# Engineering a nanobody against a RING-type domain

The starting design is a 126-residue nanobody directed at a RING-type domain-containing protein from Panagrolaimidae. The target sequence may represent just one domain of that protein.

Target: MPDCQLVTCGICYDEMEAKKGVATVECGHIFDKECMEQYVEHARQQIQMRYHDTDDEDRPQLEMRVPCPICRTPLEDDQFESPEKH

Starting nanobody: QVQLQESGGGLVQAGGSLRLSCAASGNISNINARGWYRQAPGKERELVASINSISMTKYADSVKGRFTISRDNAKNTVYLQMNSLKPEDTAVYYCAAAELDNYLRPRIREGEVNYWGQGTQVTVSS

Computed backbone of the complex, before any changes:
């Protein structure tokens, strides 16, 4: 059925065509591309601000990866794949 | 409680622009999403644009590329910049505010709206 091509965004909770979504490799959570892009941009800004506000001796301990919006698993850059329908 | 005051509506020719403002006052500390709905005569109220506390946005497909939602935290005010207006944009525009269950959510569903403005008329003539 065509309905198996729909996925739900873990950020906005809207249904969308699978081609408009991304899935995280690390934890398999699915998001609308636009929602994920906006979230990642915000998260990177927050991480950069925290890095600049942290003393040099403490910086190696900071988590610099963006956390998954659902489970907080650190996400590697560019580790997104299309949600599978099969 | 929270009060929402819209302004900026009016009459404009097709192709023109308007900017709506929605100032919020009262106990707004729990509000994490703001937005605009509109209702044309005889039609259901529909979401136009929504913005959350980290500036993630959602737009109705019919307004993408023409309308922009933004906010000014210092003034507790949300704006809707409406460009390239069409007669089908004619409606009463209502600002909306909500406490959503997750602050990352950019869209306010109509049943989740906690506070509504009184509405401001936008009329686009051909």
């Amino acid at each position: 059925m065509p309905d198996c091509q729909l996925v739900t965004c873990g950020i906005c909770y809207d249904e969308m065509e699978a081609k408009k979504g991304v899935a995280t490799v690390e934890c398999g959570h699915i998001f609308d591309k636009e929602c994920m892009e906006q979230y990642v941009e915000h998260a990177r800004q927050q991480i950069q601000m925290r890095y600049h506000d942290t003393d040099d001796e403490d910086r190696p301990q900071l988590e610099m990866r963006v956390p998954c919006p659902i489970c907080r698993t650190p996400l590697e850059d560019d580790q997104f794949e299309s949600p599978e329908k099969h | 409680q929270v009060q929402l005051q819209e302004s900026g509506g009016g009459l404009v020719q097709a192709g023109g622009s308007l900017r709506l403002s929605c100032a919020a006052s009262g106990n707004i500390s729990n509000i994490n999403a703001r937005g605009w709905y509109r209702q044309a005569p005889g039609k259901e109220r529909e979401l136009v644009a929504s913005i959350n506390s980290i500036s993630m946005t959602k737009y109705a497909d019919s307004v993408k590329g023409r309308f922009t939602i933004s906010r000014d935290n210092a003034k507790n005010t949300v704006y809707l910049q409406m460009n390239s207006l069409k007669p089908e944009d004619t409606a009463v525009y209502y600002c909306a505010a909500a406490e959503l269950d997750n602050y990352l959510r950019p869209r306010i569903r109509e049943g989740e709206v906690n506070y509504w403005g009184q509405g401001t008329q936008v009329t686009v003539s051909s």

Residues are numbered sequentially along each chain, without an antibody numbering scheme. All structures and effects described here are computed predictions, plausible but untested by experiment.

The nanobody sits mainly on two of its loops. CDR2 meets a target helix: the binder's Ile54 rests on His42, Met56 lies against Cys35, Gln38 and Tyr39, and the backbone of Thr57 hydrogen-bonds to Gln38. The binder's Lys58 touches Cys12 and forms a salt bridge with Asp32, while framework Lys64 pairs with Glu34. In CDR3, Leu104 meets the target's Tyr39 and Pro69, and residues 105, 106, 107 and 109 cover the target's Cys12, Tyr13 and Asp14.

Each trial modifies the running best, initially this design. Every substitution is in the binder, and the partners it contacts belong to the target unless stated otherwise.

## Trial 1: A33V, P106N and R109K

Ala33, in CDR1, has no lasting contact with the target. Pro106 rests on Cys12, while Arg109 lies against Tyr13, hydrogen-bonds to its backbone and pairs with Asp14. Swap in A33V, P106N and R109K and the nanobody ends up a stronger predicted binder, becoming the running best.

Val33 also makes no steady contact, and Asn106 only grazes Ile11, Cys12, Cys35 and Gln38. Lys109 keeps both Tyr13 interactions but loses the salt bridge, and the binder's Met56 leaves Cys35. These contacts do not explain the gain, though removing proline may let CDR3 settle more comfortably.

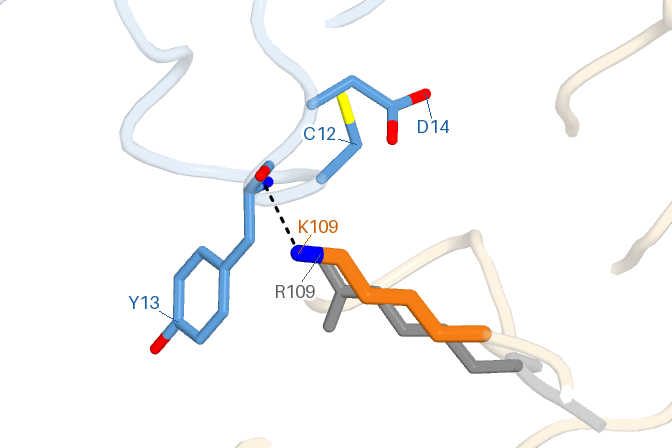
R109K beside the target's Cys12, Tyr13 and Asp14, with the old side chain gray, the new one orange and target residues blue. Dashes in these pictures mark polar contacts in a single prediction; the text follows the consensus of the predictions, so the two can differ.

## Trial 2: T57I and R107T

Thr57 hydrogen-bonds to Gln38 through both backbone and side chain, and Arg107 forms a salt bridge with Asp14. With T57I and R107T under evaluation, the result is a looser predicted binder than the running best.

Ile57, lacking a hydroxyl, keeps only the backbone bond. Thr107 touches Cys12 instead of Asp14, and the binder's Lys58 loses its bridge to Asp32. Polar contacts lost from both loops may account for the decline.

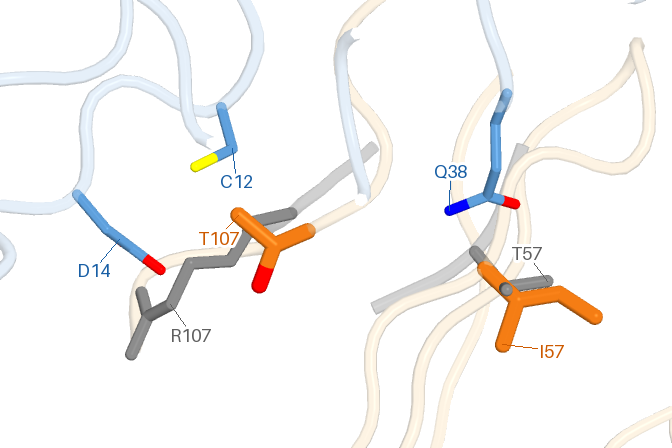
R107T and T57I with the target's Cys12, Asp14 and Gln38.

## Trial 3: M56S, N106Y and R107Y

Met56 lies against Gln38 and Tyr39, Asn106 skims the surface around Cys12 and Cys35, and Arg107 pairs with Asp14. The M56S, N106Y and R107Y variant is set against the running best, and its predicted binding is far inferior.

The model cannot place it reliably, so its contacts are unknown. Serine plausibly gives up methionine's nonpolar contact with the helix, while two tyrosines may crowd CDR3.

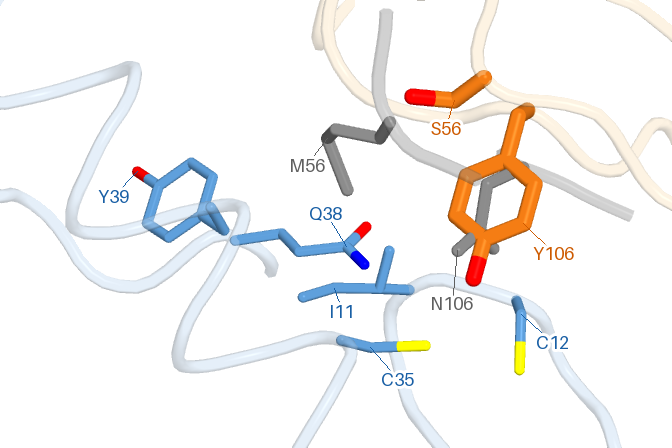
N106Y and M56S with the target's Ile11, Cys12, Cys35, Gln38 and Tyr39.

## Trial 4: R105Y and N106L

Arg105 lies against Tyr13, and Asn106 makes only glancing contacts. The predicted binding call for R105Y with N106L is a large loss.

Tyr105 still meets Tyr13, and Leu106 brushes Cys12 and Cys35. Elsewhere in the binder, Met56 regains Cys35 and Lys58 reaches Asp14, but Lys109 loses both its Tyr13 interactions. The substitutions may shift CDR3 at the expense of that anchor.

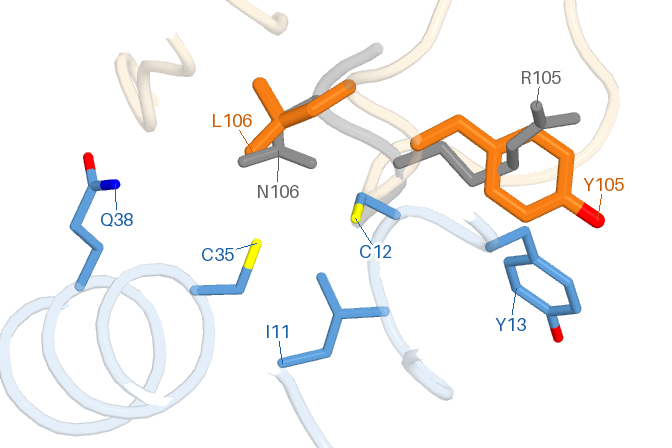
R105Y and N106L with the target's Ile11, Cys12, Tyr13, Cys35 and Gln38.

## Trial 5: T57D and N106D

Thr57 hydrogen-bonds to Gln38, which Asn106 also grazes. Swap in T57D and N106D and the nanobody ends up a much weaker binder in the prediction.

No dependable binding geometry emerges. The target site already carries Asp14, Asp32 and Glu34, so added negative charge may be repelled.

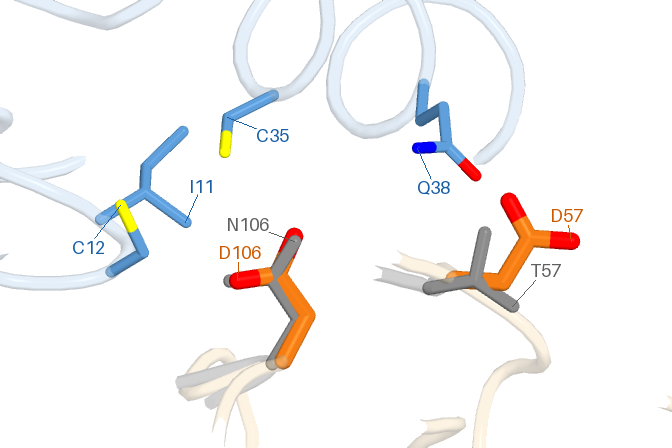
N106D and T57D with the target's Ile11, Cys12, Cys35 and Gln38.

## Trial 6: S55D and L104E

Ser55 lightly touches Gln38, and Leu104 rests against Tyr39 and Pro69. Evaluated together, S55D and L104E give a looser predicted binder than the running best.

Asp55 remains peripheral, while Glu104 keeps Tyr39 but loses Pro69. A carboxylate probably suits these two rings less well than leucine does, although the extra charge at 55 could also contribute.

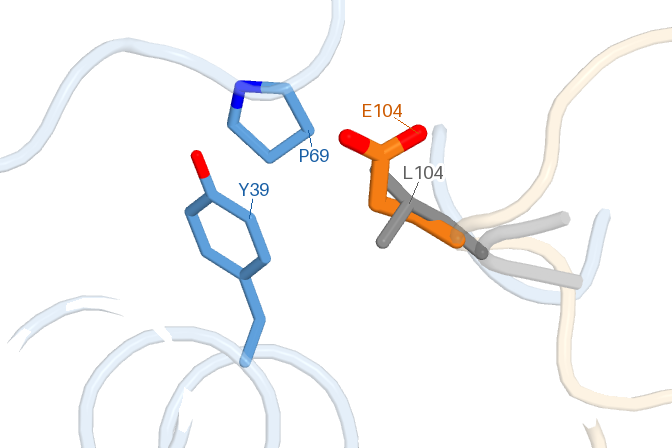
L104E with the target's Tyr39 and Pro69.

## Trial 7: N106L and K109F

Asn106 sits lightly near Cys12, and Lys109 lies along Tyr13 and hydrogen-bonds to its backbone. Set against the running best, the N106L and K109F variant shows far inferior computed binding.

Leu106 settles against Cys12, and other binder contacts appear: Met56 with Cys35, Lys58 with Asp14, and a backbone hydrogen bond from Arg107 to Cys12. However, Phe109 scarcely reaches Tyr13, and Thr57 loses its side-chain bond to Gln38. The new contacts apparently cannot compensate for what is lost.

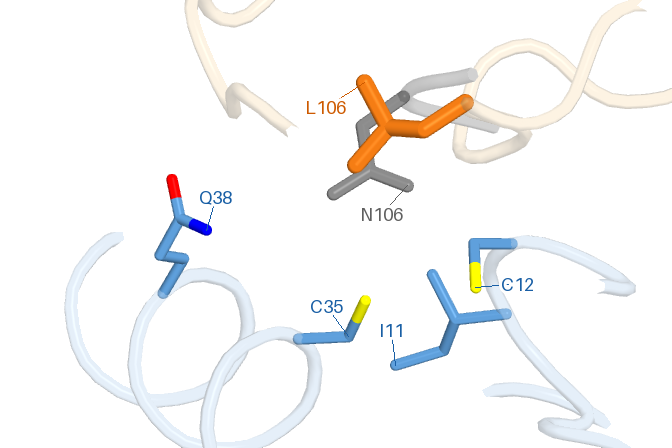
N106L with the target's Ile11, Cys12, Cys35 and Gln38.

## Trial 8: I54L and R107Y

Ile54 rests on His42, and Arg107 pairs with Asp14. The predicted binding call for I54L with R107Y is a loss.

Leu54 keeps His42, and Tyr107 touches Asp14 without a salt bridge. The binder's Lys58 also reaches Asp14, but Lys109 loses its hydrogen bond to the Tyr13 backbone. A rigid ring at 107 may disturb its neighbor.

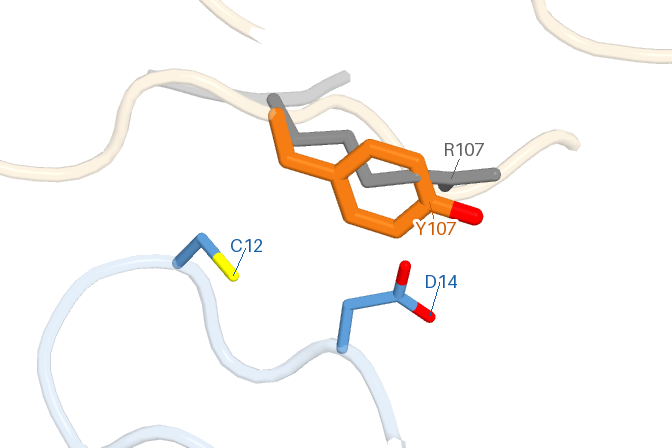
R107Y with the target's Cys12 and Asp14.

## Trial 9: I54V and R107L

The same positions change again: Ile54 against His42, and Arg107 against Asp14. Swap in I54V and R107L and the nanobody ends up a stronger predicted binder, the new running best.

Val54 retains His42, while Leu107 contacts both Cys12 and Asp14. The salt bridge at 107 is therefore dispensable. Leucine may fit this surface better, but the smaller valine could equally be responsible.

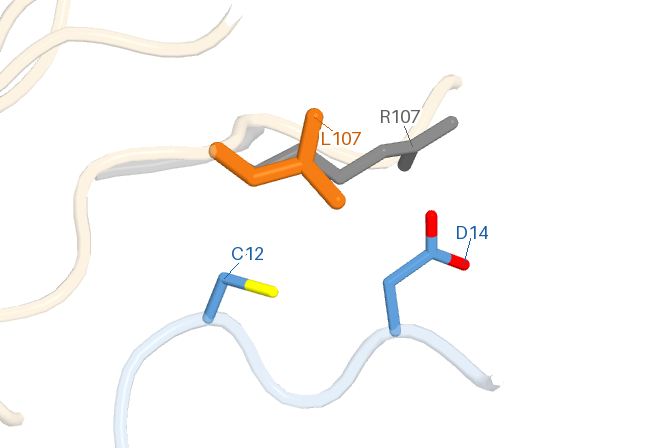
R107L with the target's Cys12 and Asp14.

## Trial 10: V54I and K109R

Val54 touches His42, and Lys109 holds Tyr13 through contact and a backbone hydrogen bond. When V54I and K109R restore the starting residues, the result is a looser predicted binder than the running best.

Both positions keep their contacts, but Arg109 does not recover its original salt bridge, and the binder's Leu107 loses Cys12. One or both larger side chains may subtly worsen the fit.

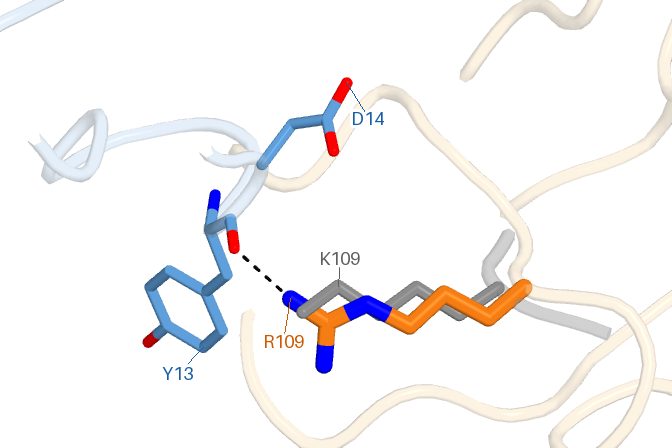
K109R with the target's Tyr13 and Asp14.

## Trial 11: Y103A, R105Y and L107V

Tyr103 brushes His42, Arg105 lies against Tyr13, and Leu107 spans Cys12 and Asp14. Against the running best, the Y103A, R105Y and L107V variant has far inferior predicted binding.

Its placement is too uncertain to read contacts from. R105Y also appeared in trial 4, casting suspicion on it, though Y103A or L107V might deform the loop.

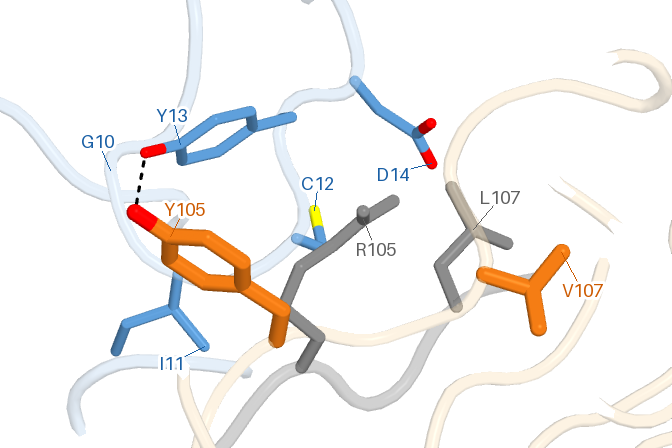
R105Y and L107V with the target's Gly10, Ile11, Cys12, Tyr13 and Asp14.

## Trial 12: S55R and R105I

Ser55 grazes Gln38, and Arg105 rests on Tyr13. The computed binding call for S55R with R105I is a large loss.

The model finds no convincing arrangement. Isoleucine lacks arginine's reach and hydrogen-bond donors, which may matter at 105, and a bulky arginine may fit poorly at 55.

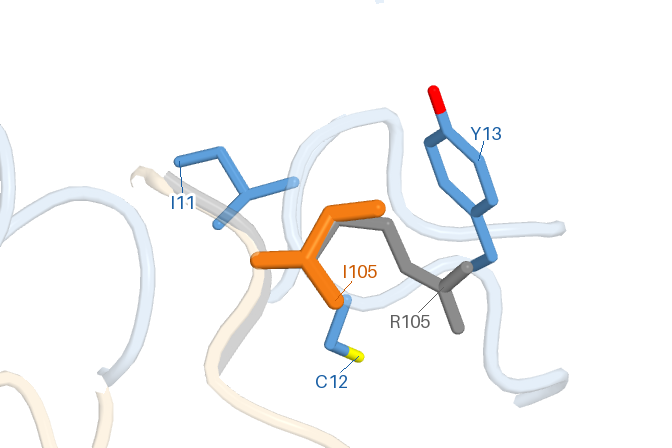
R105I, with the variant laid onto the earlier design's pose, beside the target's Ile11, Cys12 and Tyr13.

## Trial 13: M56S and R105F

Met56 covers Gln38 and Tyr39, while Arg105 meets Tyr13. Swap in M56S and R105F and the nanobody ends up a far weaker predicted binder.

The complex is again poorly defined. Altering a contact in each loop may undermine both halves of the interface, and an aromatic ring facing Tyr13 offers no apparent rescue.

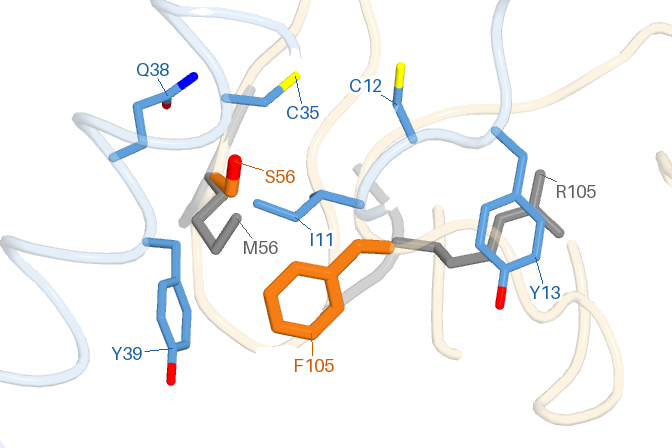
M56S and R105F, with the variant laid onto the earlier design's pose, beside the target's Ile11, Cys12, Tyr13, Cys35, Gln38 and Tyr39.

## Trial 14: R105I and N106S

Arg105 contacts Tyr13, and Asn106 skims Ile11, Cys12, Cys35 and Gln38. Evaluating R105I with N106S yields a much looser predicted binder than the running best.

No trustworthy contacts can be assigned. Serine is a modest change from asparagine, so losing Arg105 is a reasonable suspect, but every replacement of Asn106 has also accompanied a large predicted loss.

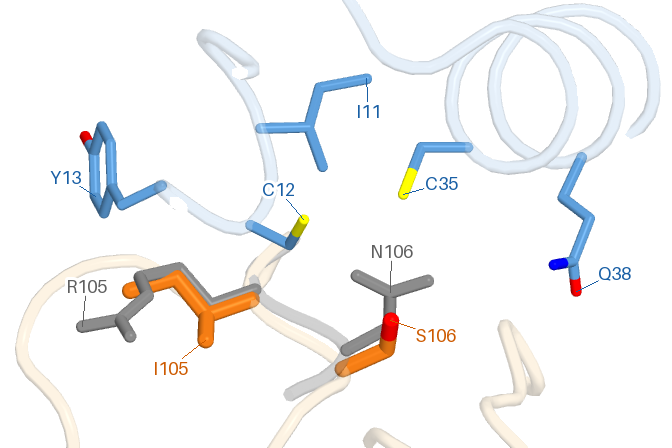
R105I and N106S with the target's Ile11, Cys12, Tyr13, Cys35 and Gln38.

## Trial 15: E99S and L107S

Glu99, in CDR3, has no persistent target contact, while Leu107 touches Cys12 and Asp14. The E99S and L107S variant is set against the running best, and its predicted binding is superior, so it takes over.

Ser99 makes no steady contact either. Ser107 keeps Cys12 and hydrogen-bonds to Asp14. The binder's Lys58 switches its salt bridge from Asp32 to Asp14, and Arg105 gains a hydrogen bond to the Cys12 backbone. The small serine may make room for this polar network, and removing Glu99 may ease repulsion from the acidic target.

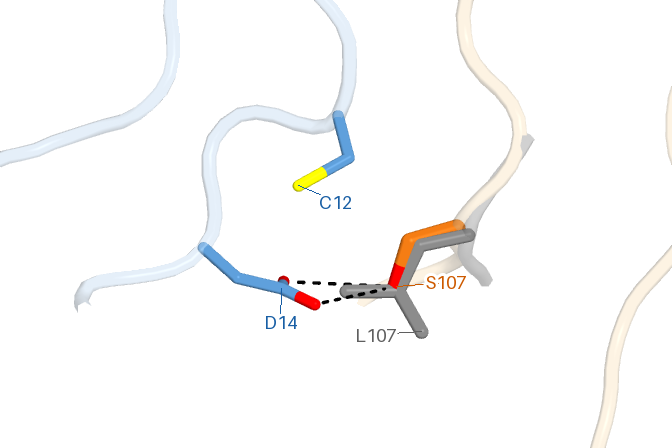
L107S with the target's Cys12 and Asp14.

## Trial 16: R105N and K109F

Arg105 now hydrogen-bonds to the Cys12 backbone, and both it and Lys109 lie against Tyr13. The predicted binding call for R105N with K109F is a large loss.

Asn105 touches Cys12 and Tyr13 but lacks the backbone bond, and Phe109 meets Tyr13 and Asp14. The binder's Asn102 gains a hydrogen bond to Tyr13, while Ser107 loses its bond to Asp14. Removing two positive charges and disrupting the polar network probably outweighs the added contacts.

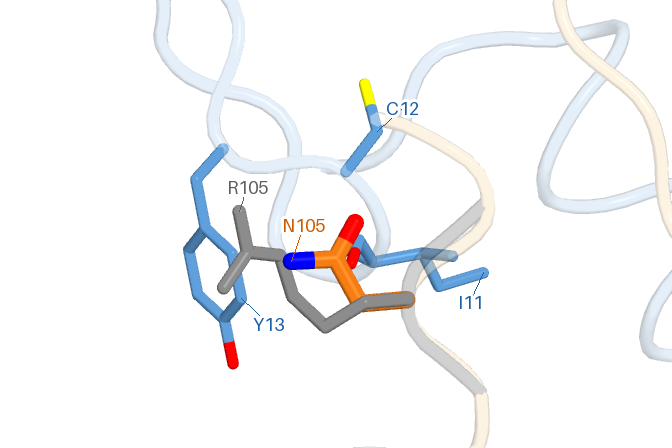
R105N with the target's Ile11, Cys12 and Tyr13.

## The final design

The best design overall comes from trial 15 and carries A33V, I54V, E99S, P106N, R107S and R109K relative to the start. Its predicted binding is far better than the starting design's, and its interface is modelled with confidence.

Final nanobody: QVQLQESGGGLVQAGGSLRLSCAASGNISNINVRGWYRQAPGKERELVASINSVSMTKYADSVKGRFTISRDNAKNTVYLQMNSLKPEDTAVYYCAAASLDNYLRNSIKEGEVNYWGQGTQVTVSS

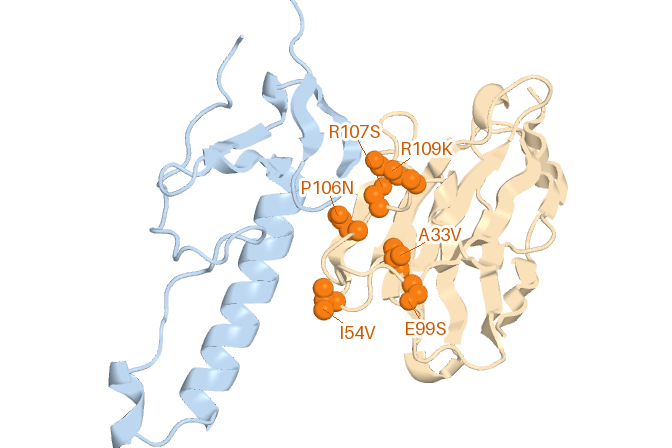
The whole final complex, with the target pale blue, the binder pale orange and side chains that differ from the start as orange spheres.

## What this target wants from a binder

Because substitutions always came in groups, preferences at single positions remain inferences. Along the target helix, the predictions favor compact Val54 against His42, nonpolar Met56 against Gln38 and Tyr39, hydrogen-bonding Thr57 at Gln38, and hydrophobic Leu104 on Tyr39.

Around the target's Cys12, Tyr13 and Asp14, they favor long, positive side chains alongside a small polar one. The binder's Arg105 bonds to the Cys12 backbone and flanks Tyr13 together with Lys109. Ser107 hydrogen-bonds to Asp14, and Lys58 supplies the salt bridge while touching Cys12 and Cys35. In the framework, Lys64 pairs with the target's Glu34 and Asp61 with its Lys20.

The predictions argue against replacing Arg105 or Asn106, despite the latter's light contacts, since every such variant fares far worse. They also disfavor shrinking Met56 to serine, placing aromatic rings at 105, 106, 107 or 109, and adding acidic residues to the contacting loops.